# Fitting a minibinder to a helical site on a DUF7344 domain

A phenylalanine projects from one of the target's helices, and the starting binder surrounds its ring with side chains from two helices of its own. The target is a DUF7344 domain-containing protein from Halobacteria, and the minibinder has 73 residues.

Target sequence: MTEIRGKIDGQHGPPLDDFFEAMADRHRRHVLYYFREHDEDVASTADLVSFLLEHDSDRPERETVATRLHHVTLPKLADCGLLEYDPRSETVRYRDDHRFEDCIDHSAWTEFQST

Starting binder: NVEGYSKEELLEQLEEVERLIKEAGISIKSPHFQRMIRILENVENLDPEEIQDVLILIDVARLLIAMRKEERQ

Structure prediction before any mutation:
Amino acid sequence: MTEIRGKIDGQHGPPLDDFFEAMADRHRRHVLYYFREHDEDVASTADLVSFLLEHDSDRPERETVATRLHHVTLPKLADCGLLEYDPRSETVRYRDDHRFEDCIDHSAWTEFQST
Amino acid sequence: NVEGYSKEELLEQLEEVERLIKEAGISIKSPHFQRMIRILENVENLDPEEIQDVLILIDVARLLIAMRKEERQ
């Protein structure tokens, strides 16, 4: 049986629970902020690493941030349904979802203004 | 950083939004709030980044509750 259910949740974007999970980690939030601050839905992982470094007060090594981004942060965001990550091309495509735009923007303002 | 918050106030807000999320019918696959509550309970001194993380999570929860209420009305 190969019946396609057009109403199955995988066709509607991420559930609220998956979005909440994505926002529960600082680096996952900062990746989402990047895409909200830039009009392009596609980014290289190198650009994301630079953005994370710019906003990390601990001044971590670039290699440490890049390793976590590749192996932890981006895979989790993809599992949550918020982006697509191609490790071969080192490219990330943001899945624009109007439901969450205001939440992401508000969180970015709060997080970047409270320092 | 919002330094006007004590650990106890943050815990009360986390418990409040957890209750409101459940009442709004938002399904949570993992116990995010319980994890954050355990972190707060085990920290003697909150650093500014930890306070910020908790406040952001609370803000996100409140926005999701509002979104769910709009969808159900």

That phenylalanine is the target's F20, part of a nonpolar patch with L16, F19, M23, F100 and C103. Around it lie the charged D17, E21, R26, R29 and E111. The binder's third helix runs across the patch, while the loop before its second helix meets D17 and E21.

The structures and binding effects here, however plausible, are computed predictions and have not been measured. Each step is compared with the incumbent, the best design so far, and every change is in the binder.

## Step 1: E49->M + L64->P

Both positions are in the third helix. E49 forms a salt bridge with the target's R26 and a hydrogen bond with its S57, while L64 rests against F19 and F20. Predicted binding is much weaker, and no reliable pose emerges. Proline disrupts helices and is the likelier culprit, but the two changes are not separated.

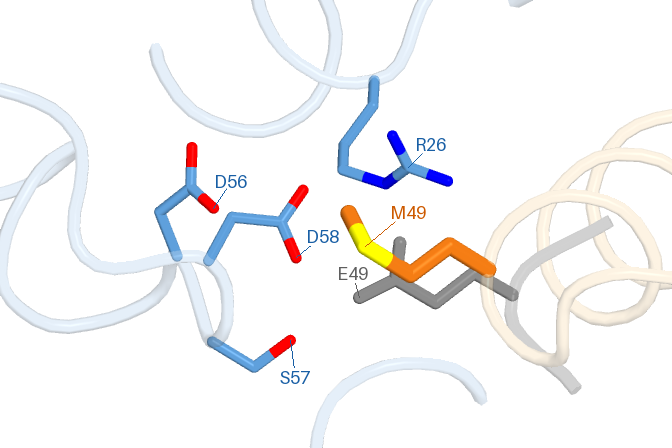
E49->M near the target's R26, D56, S57 and D58, with the old side chain gray, the new one orange and target residues blue. Each close-up shows one of several predicted models, with close polar atoms joined by dashes; some don't hold up in repeat predictions, and the text doesn't count them.

## Step 2: L64->A

The leucine against the target's F19 and F20 is cut back to a methyl group. Predicted binding is reduced, again without a dependable pose. Alanine suits a helix well, so the loss probably comes from leaving the aromatic rings less covered.

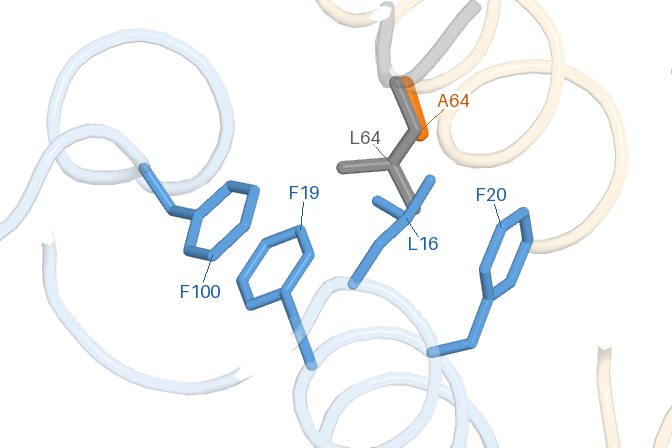
L64->A with the target's L16, F19, F20 and F100.

## Step 3: E49->D

The glutamate that reaches the target's R26 and S57 is shortened by one carbon. Predicted binding is essentially unchanged, and the incumbent stays. D49 keeps a backbone hydrogen bond to R26 but loses the salt bridge and the bond to S57. Those links apparently add little, perhaps because the target's D58 puts a like charge nearby.

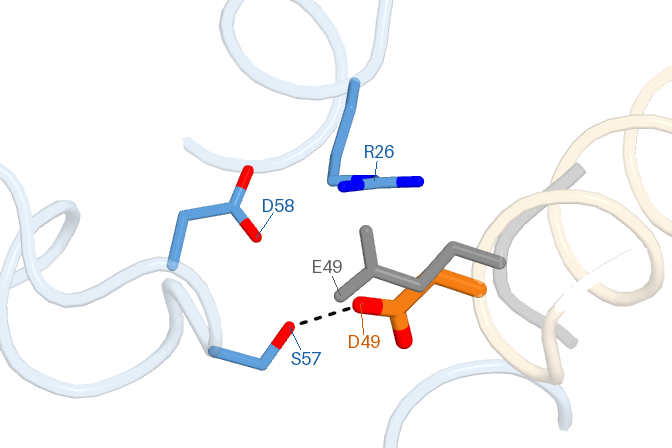
E49->D beside the target's R26, S57 and D58.

## Step 4: I56->E

I56, in the third helix, lies against the target's R29 and E111. The change is predicted to be severely damaging, and the binder cannot be placed with confidence. Although glutamate might pair with R29, it would also crowd a negative charge against E111 and remove nonpolar surface that probably suits the carbon stems of both residues.

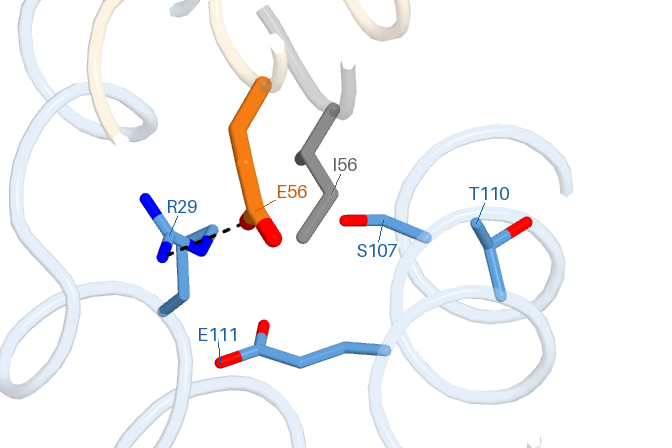
I56->E among the target's R29, S107, T110 and E111.

## Step 5: S27->N

The loop residue S27 only grazes the target's D17. With asparagine, predicted binding is stronger, and this becomes the incumbent. N27 makes a backbone hydrogen bond to D17, while the binder's K29 loses its own and H32 gains contact with the target's A24. Since the bond is traded, a better-settled loop may explain the gain.

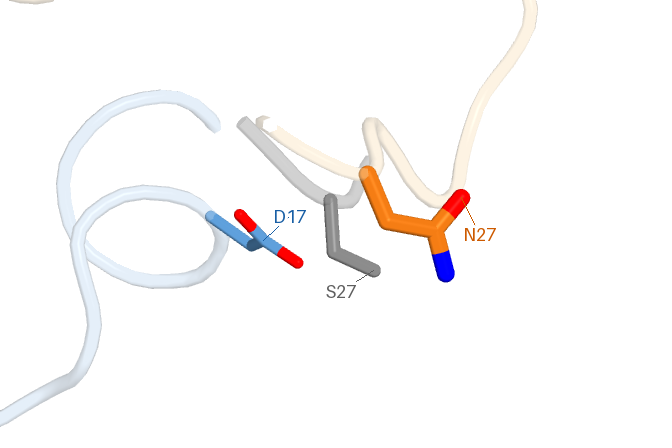
S27->N next to the target's D17.

## Step 6: I26->Y + K29->Y

In the incumbent's loop, I26 touches the target's D17 and K29 forms a salt bridge with D18. The predicted effect is strongly negative, with no trustworthy pose. The tyrosines add bulk and remove a positive charge beside an acidic stretch, and either could be responsible.

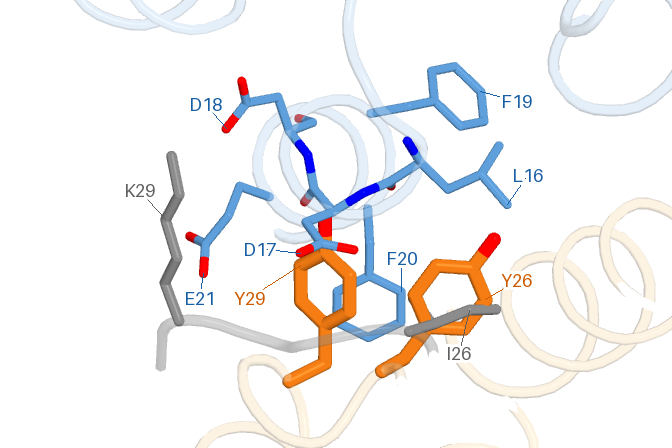
I26->Y + K29->Y, laid onto the earlier design's pose, with target residues L16 through E21.

## Step 7: D53->E

D53, in the third helix, pairs with the target's R26 and R29 and sits close to E111. The longer acid is predicted to be tolerated but brings no gain, so it is not kept. E53 makes the same salt bridges and faces the same repulsion, suggesting that flexible arginines can accommodate either length.

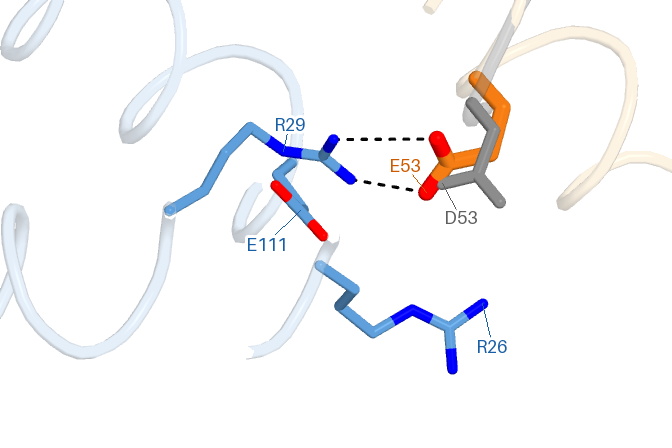
D53->E with the target's R26, R29 and E111.

## Step 8: I26->V + N27->Q

I26 leans on the target's D17, and N27 makes its backbone hydrogen bond to the same residue. Predicted binding is weaker. V26 just brushes L16, Q27 hardly reaches D17, and the backbone bond reverts to the binder's K29. The pair seems to undo the loop arrangement of step 5, though neither change can be blamed individually.

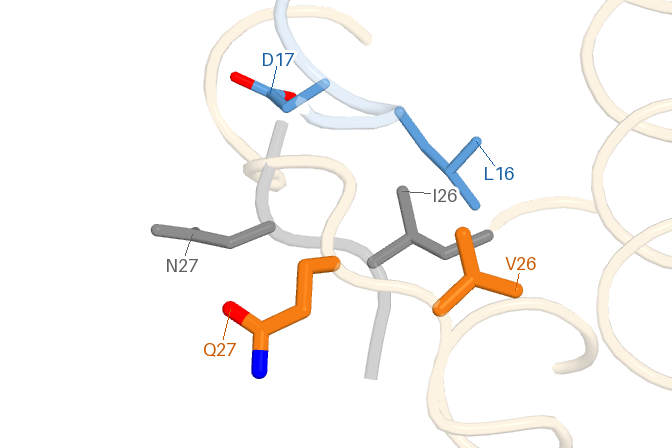
I26->V + N27->Q near the target's L16 and D17.

## Step 9: Q52->K + L63->M

In the third helix, Q52 hydrogen-bonds to the target's S114 and the backbone of E111, while L63 contacts C103. Predicted binding is improved, and both changes are carried forward. K52 keeps the bond to E111 and brings positive charge near that acid, while M63 extends to H106 as well as C103. Either may help. The binder's E49 loses its salt bridge to R26, another sign that this link is dispensable.

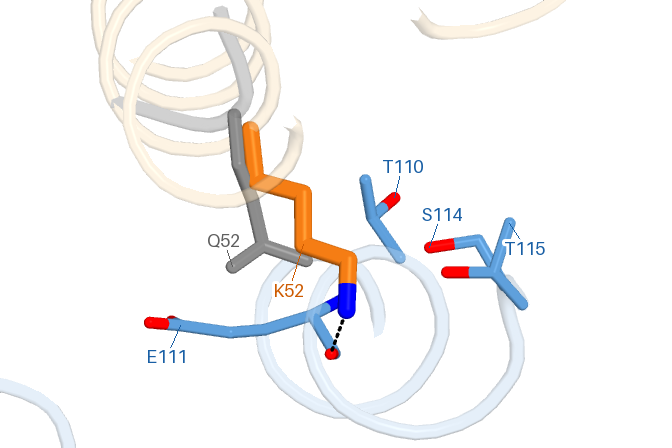
Q52->K beside the target's T110, E111, S114 and T115.

## Step 10: P48->E + L64->A

P48, early in the third helix, has no lasting target contact, whereas L64 now touches the target's L16, F19 and F20. Predicted binding is far weaker. E48 skims T115, A64 retains only a faint contact with L16, and the binder's H32 and V60 lose F20 and C103 respectively. Salt bridges gained elsewhere do not compensate. Step 2 implicates the missing leucine, though replacing the proline may add to the cost.

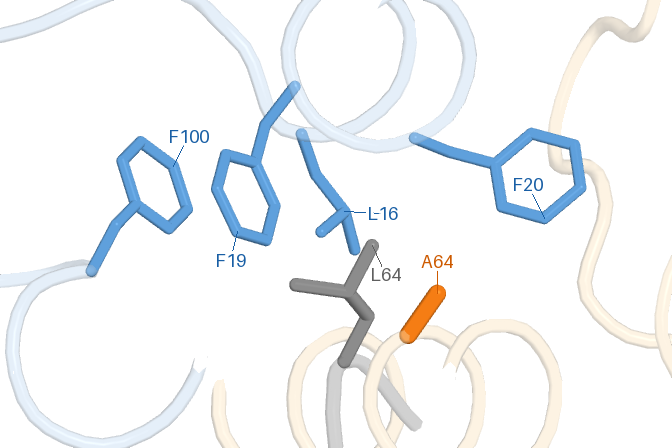
L64->A facing the target's L16, F19, F20 and F100.

## Step 11: M67->I

Toward the end of the third helix, M67 touches the target's L16, R99 and F100. Isoleucine is predicted to be advantageous and joins the incumbent. It gives up R99 but keeps both nonpolar partners. Meanwhile the binder's L64 reaches F100, and its I28 and K29 engage D17, the lysine through a salt bridge. A more compact side chain may let the whole binder sit closer.

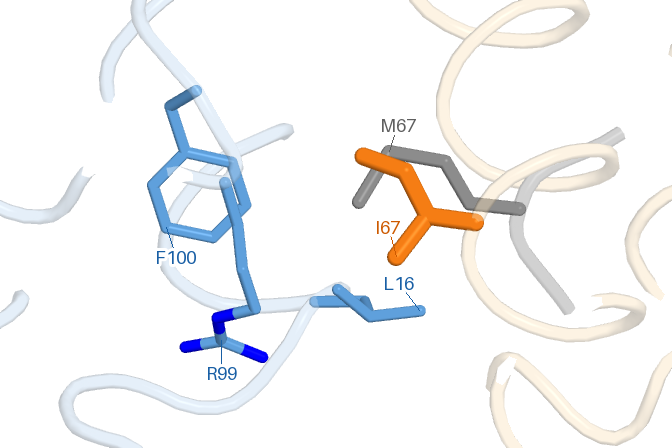
M67->I with the target's L16, R99 and F100.

## Step 12: I56->T

I56 now contacts the target's R29, T110 and E111. With threonine, predicted binding is reduced. Only R29 remains in contact, and the K29 salt bridge to the target's D17 disappears. Threonine keeps the branching but is smaller and more polar, so, as in step 4, the position seems to need isoleucine's nonpolar surface.

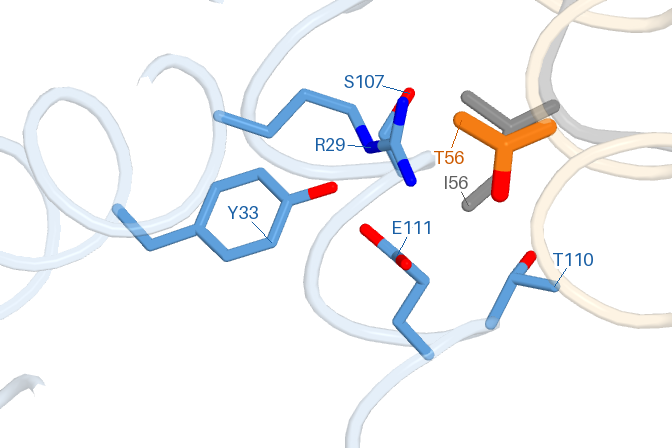
I56->T among the target's R29, Y33, S107, T110 and E111.

## Step 13: S30->N

S30, just before the second helix, hydrogen-bonds to the target's E21. The predicted effect is negative. N30 still makes that bond, but the binder's H32 no longer nestles against E21, and K29 loses its salt bridge to D17. The larger side chain may displace its neighbours.

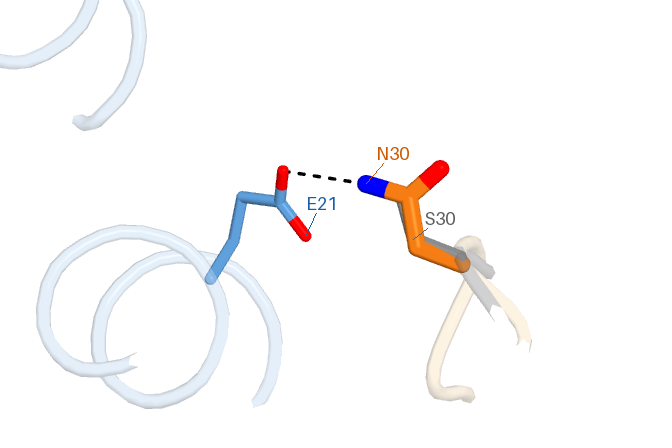
S30->N beside the target's E21.

## Step 14: D53->E + V60->L

D53 pairs with the target's R26 and R29, and V60, in the middle of the third helix, touches F20, M23 and C103. Predicted binding is stronger, making this the incumbent. L60 keeps those partners and adds F19, while E53 retains the bridge to R29 but not to R26. Because D53->E alone was neutral in an earlier background, fuller coverage of the patch by leucine is the likelier source of the gain.

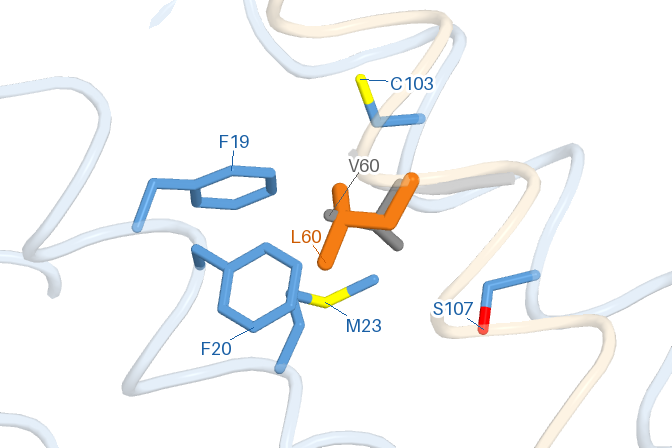
V60->L with the target's F19, F20, M23, C103 and S107.

## Step 15: V2->I + I26->L

V2, near the binder's N-terminus, has no persistent target contact, while I26 lies against the target's L16 and D17. Together the changes are predicted to be damaging. I2 reaches Q113, but L26 touches only L16 and the K29 salt bridge to D17 goes. Isoleucine's shape may suit the loop better, although the pairing leaves that uncertain.

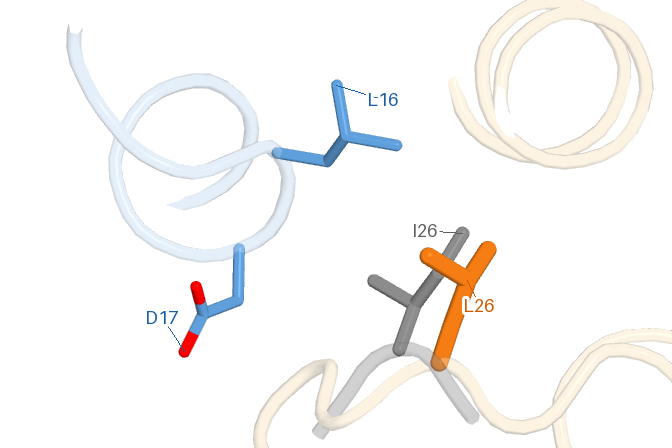
I26->L near the target's L16 and D17.

## Step 16: E53->S

E53 forms a salt bridge with the target's R29 while lying near E111. Predicted binding is about the same, so the incumbent keeps its glutamate. S53 hydrogen-bonds to R29 instead. Relief of the repulsion from E111 may offset the lost ion pair.

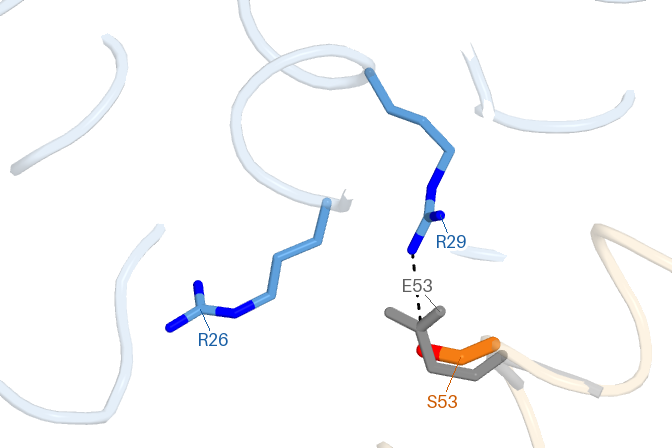
E53->S with the target's R26 and R29.

## Step 17: A61->Y

A61, in the third helix, makes only glancing contact with the target's F20. Tyrosine leaves predicted binding greatly reduced. It does lie against F20, but the binder's I26, I28 and K29 all lose their contacts with D17. The ring probably needs more room than is available and pushes the loop away.

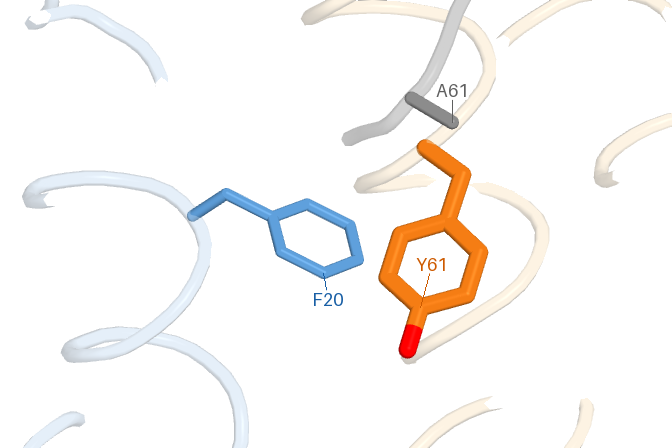
A61->Y next to the target's F20.

## Step 18: L55->N + I56->M

L55 scarcely meets the target's T110, while its neighbour I56 contacts R29, T110 and E111. The predicted effect is strongly negative. N55 has no sustained contact, M56 trades T110 and E111 for S107, and the binder's I28 and K29 lose D17. Methionine may fit poorly despite being nonpolar, or asparagine may weaken the helix; this step cannot distinguish them.

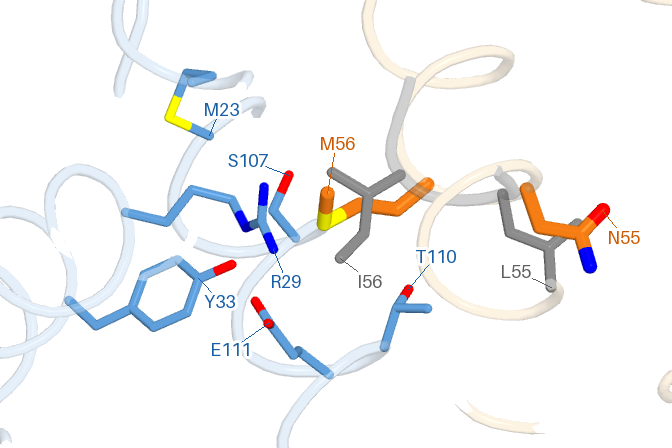
L55->N + I56->M with the target's M23, R29, Y33, S107, T110 and E111.

## The resulting design

The best design is the incumbent from step 14, carrying S27->N + Q52->K + D53->E + V60->L + L63->M + M67->I. Its predicted binding is much stronger than that of the starting binder, and its interface is modelled with confidence.

Final binder: NVEGYSKEELLEQLEEVERLIKEAGINIKSPHFQRMIRILENVENLDPEEIKEVLILIDLARMLIAIRKEERQ

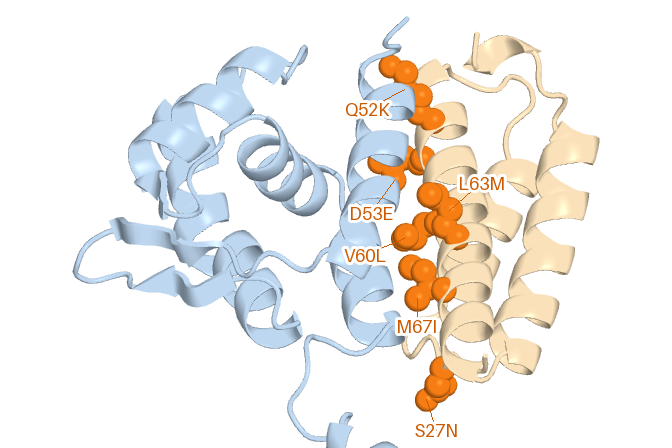
The whole final complex, with the target pale blue, the binder pale orange and side chains that differ from the start as orange spheres.

## What this target wants

The predictions favor a continuous nonpolar face on the binder's third helix. Leucines at 60 and 64 cover the target's F19 and F20, isoleucine at 67 meets L16 and F100, and methionine at 63, tested only together with lysine at 52, lies along C103 and H106. Position 56 does best as isoleucine, against the target's R29, T110 and E111. The binder's H32, F33 and L57 also surround F20 but are never varied.

In the loop, the predictions favor isoleucine at 26, asparagine at 27, lysine at 29 and serine at 30, facing the target's L16, D17 and E21. The evidence for 26 and 29 comes only from paired changes, though loss of the lysine's salt bridge to D17 repeatedly accompanies weaker predicted binding. The acids at 49 and 53 appear more forgiving, and their salt bridges can go at little predicted cost.

The predictions argue against shrinking position 64 or putting proline there, making 56 polar or acidic, and adding bulk at 30 or 61. A new contact with F20 seems to help only if the loop can stay seated against the target.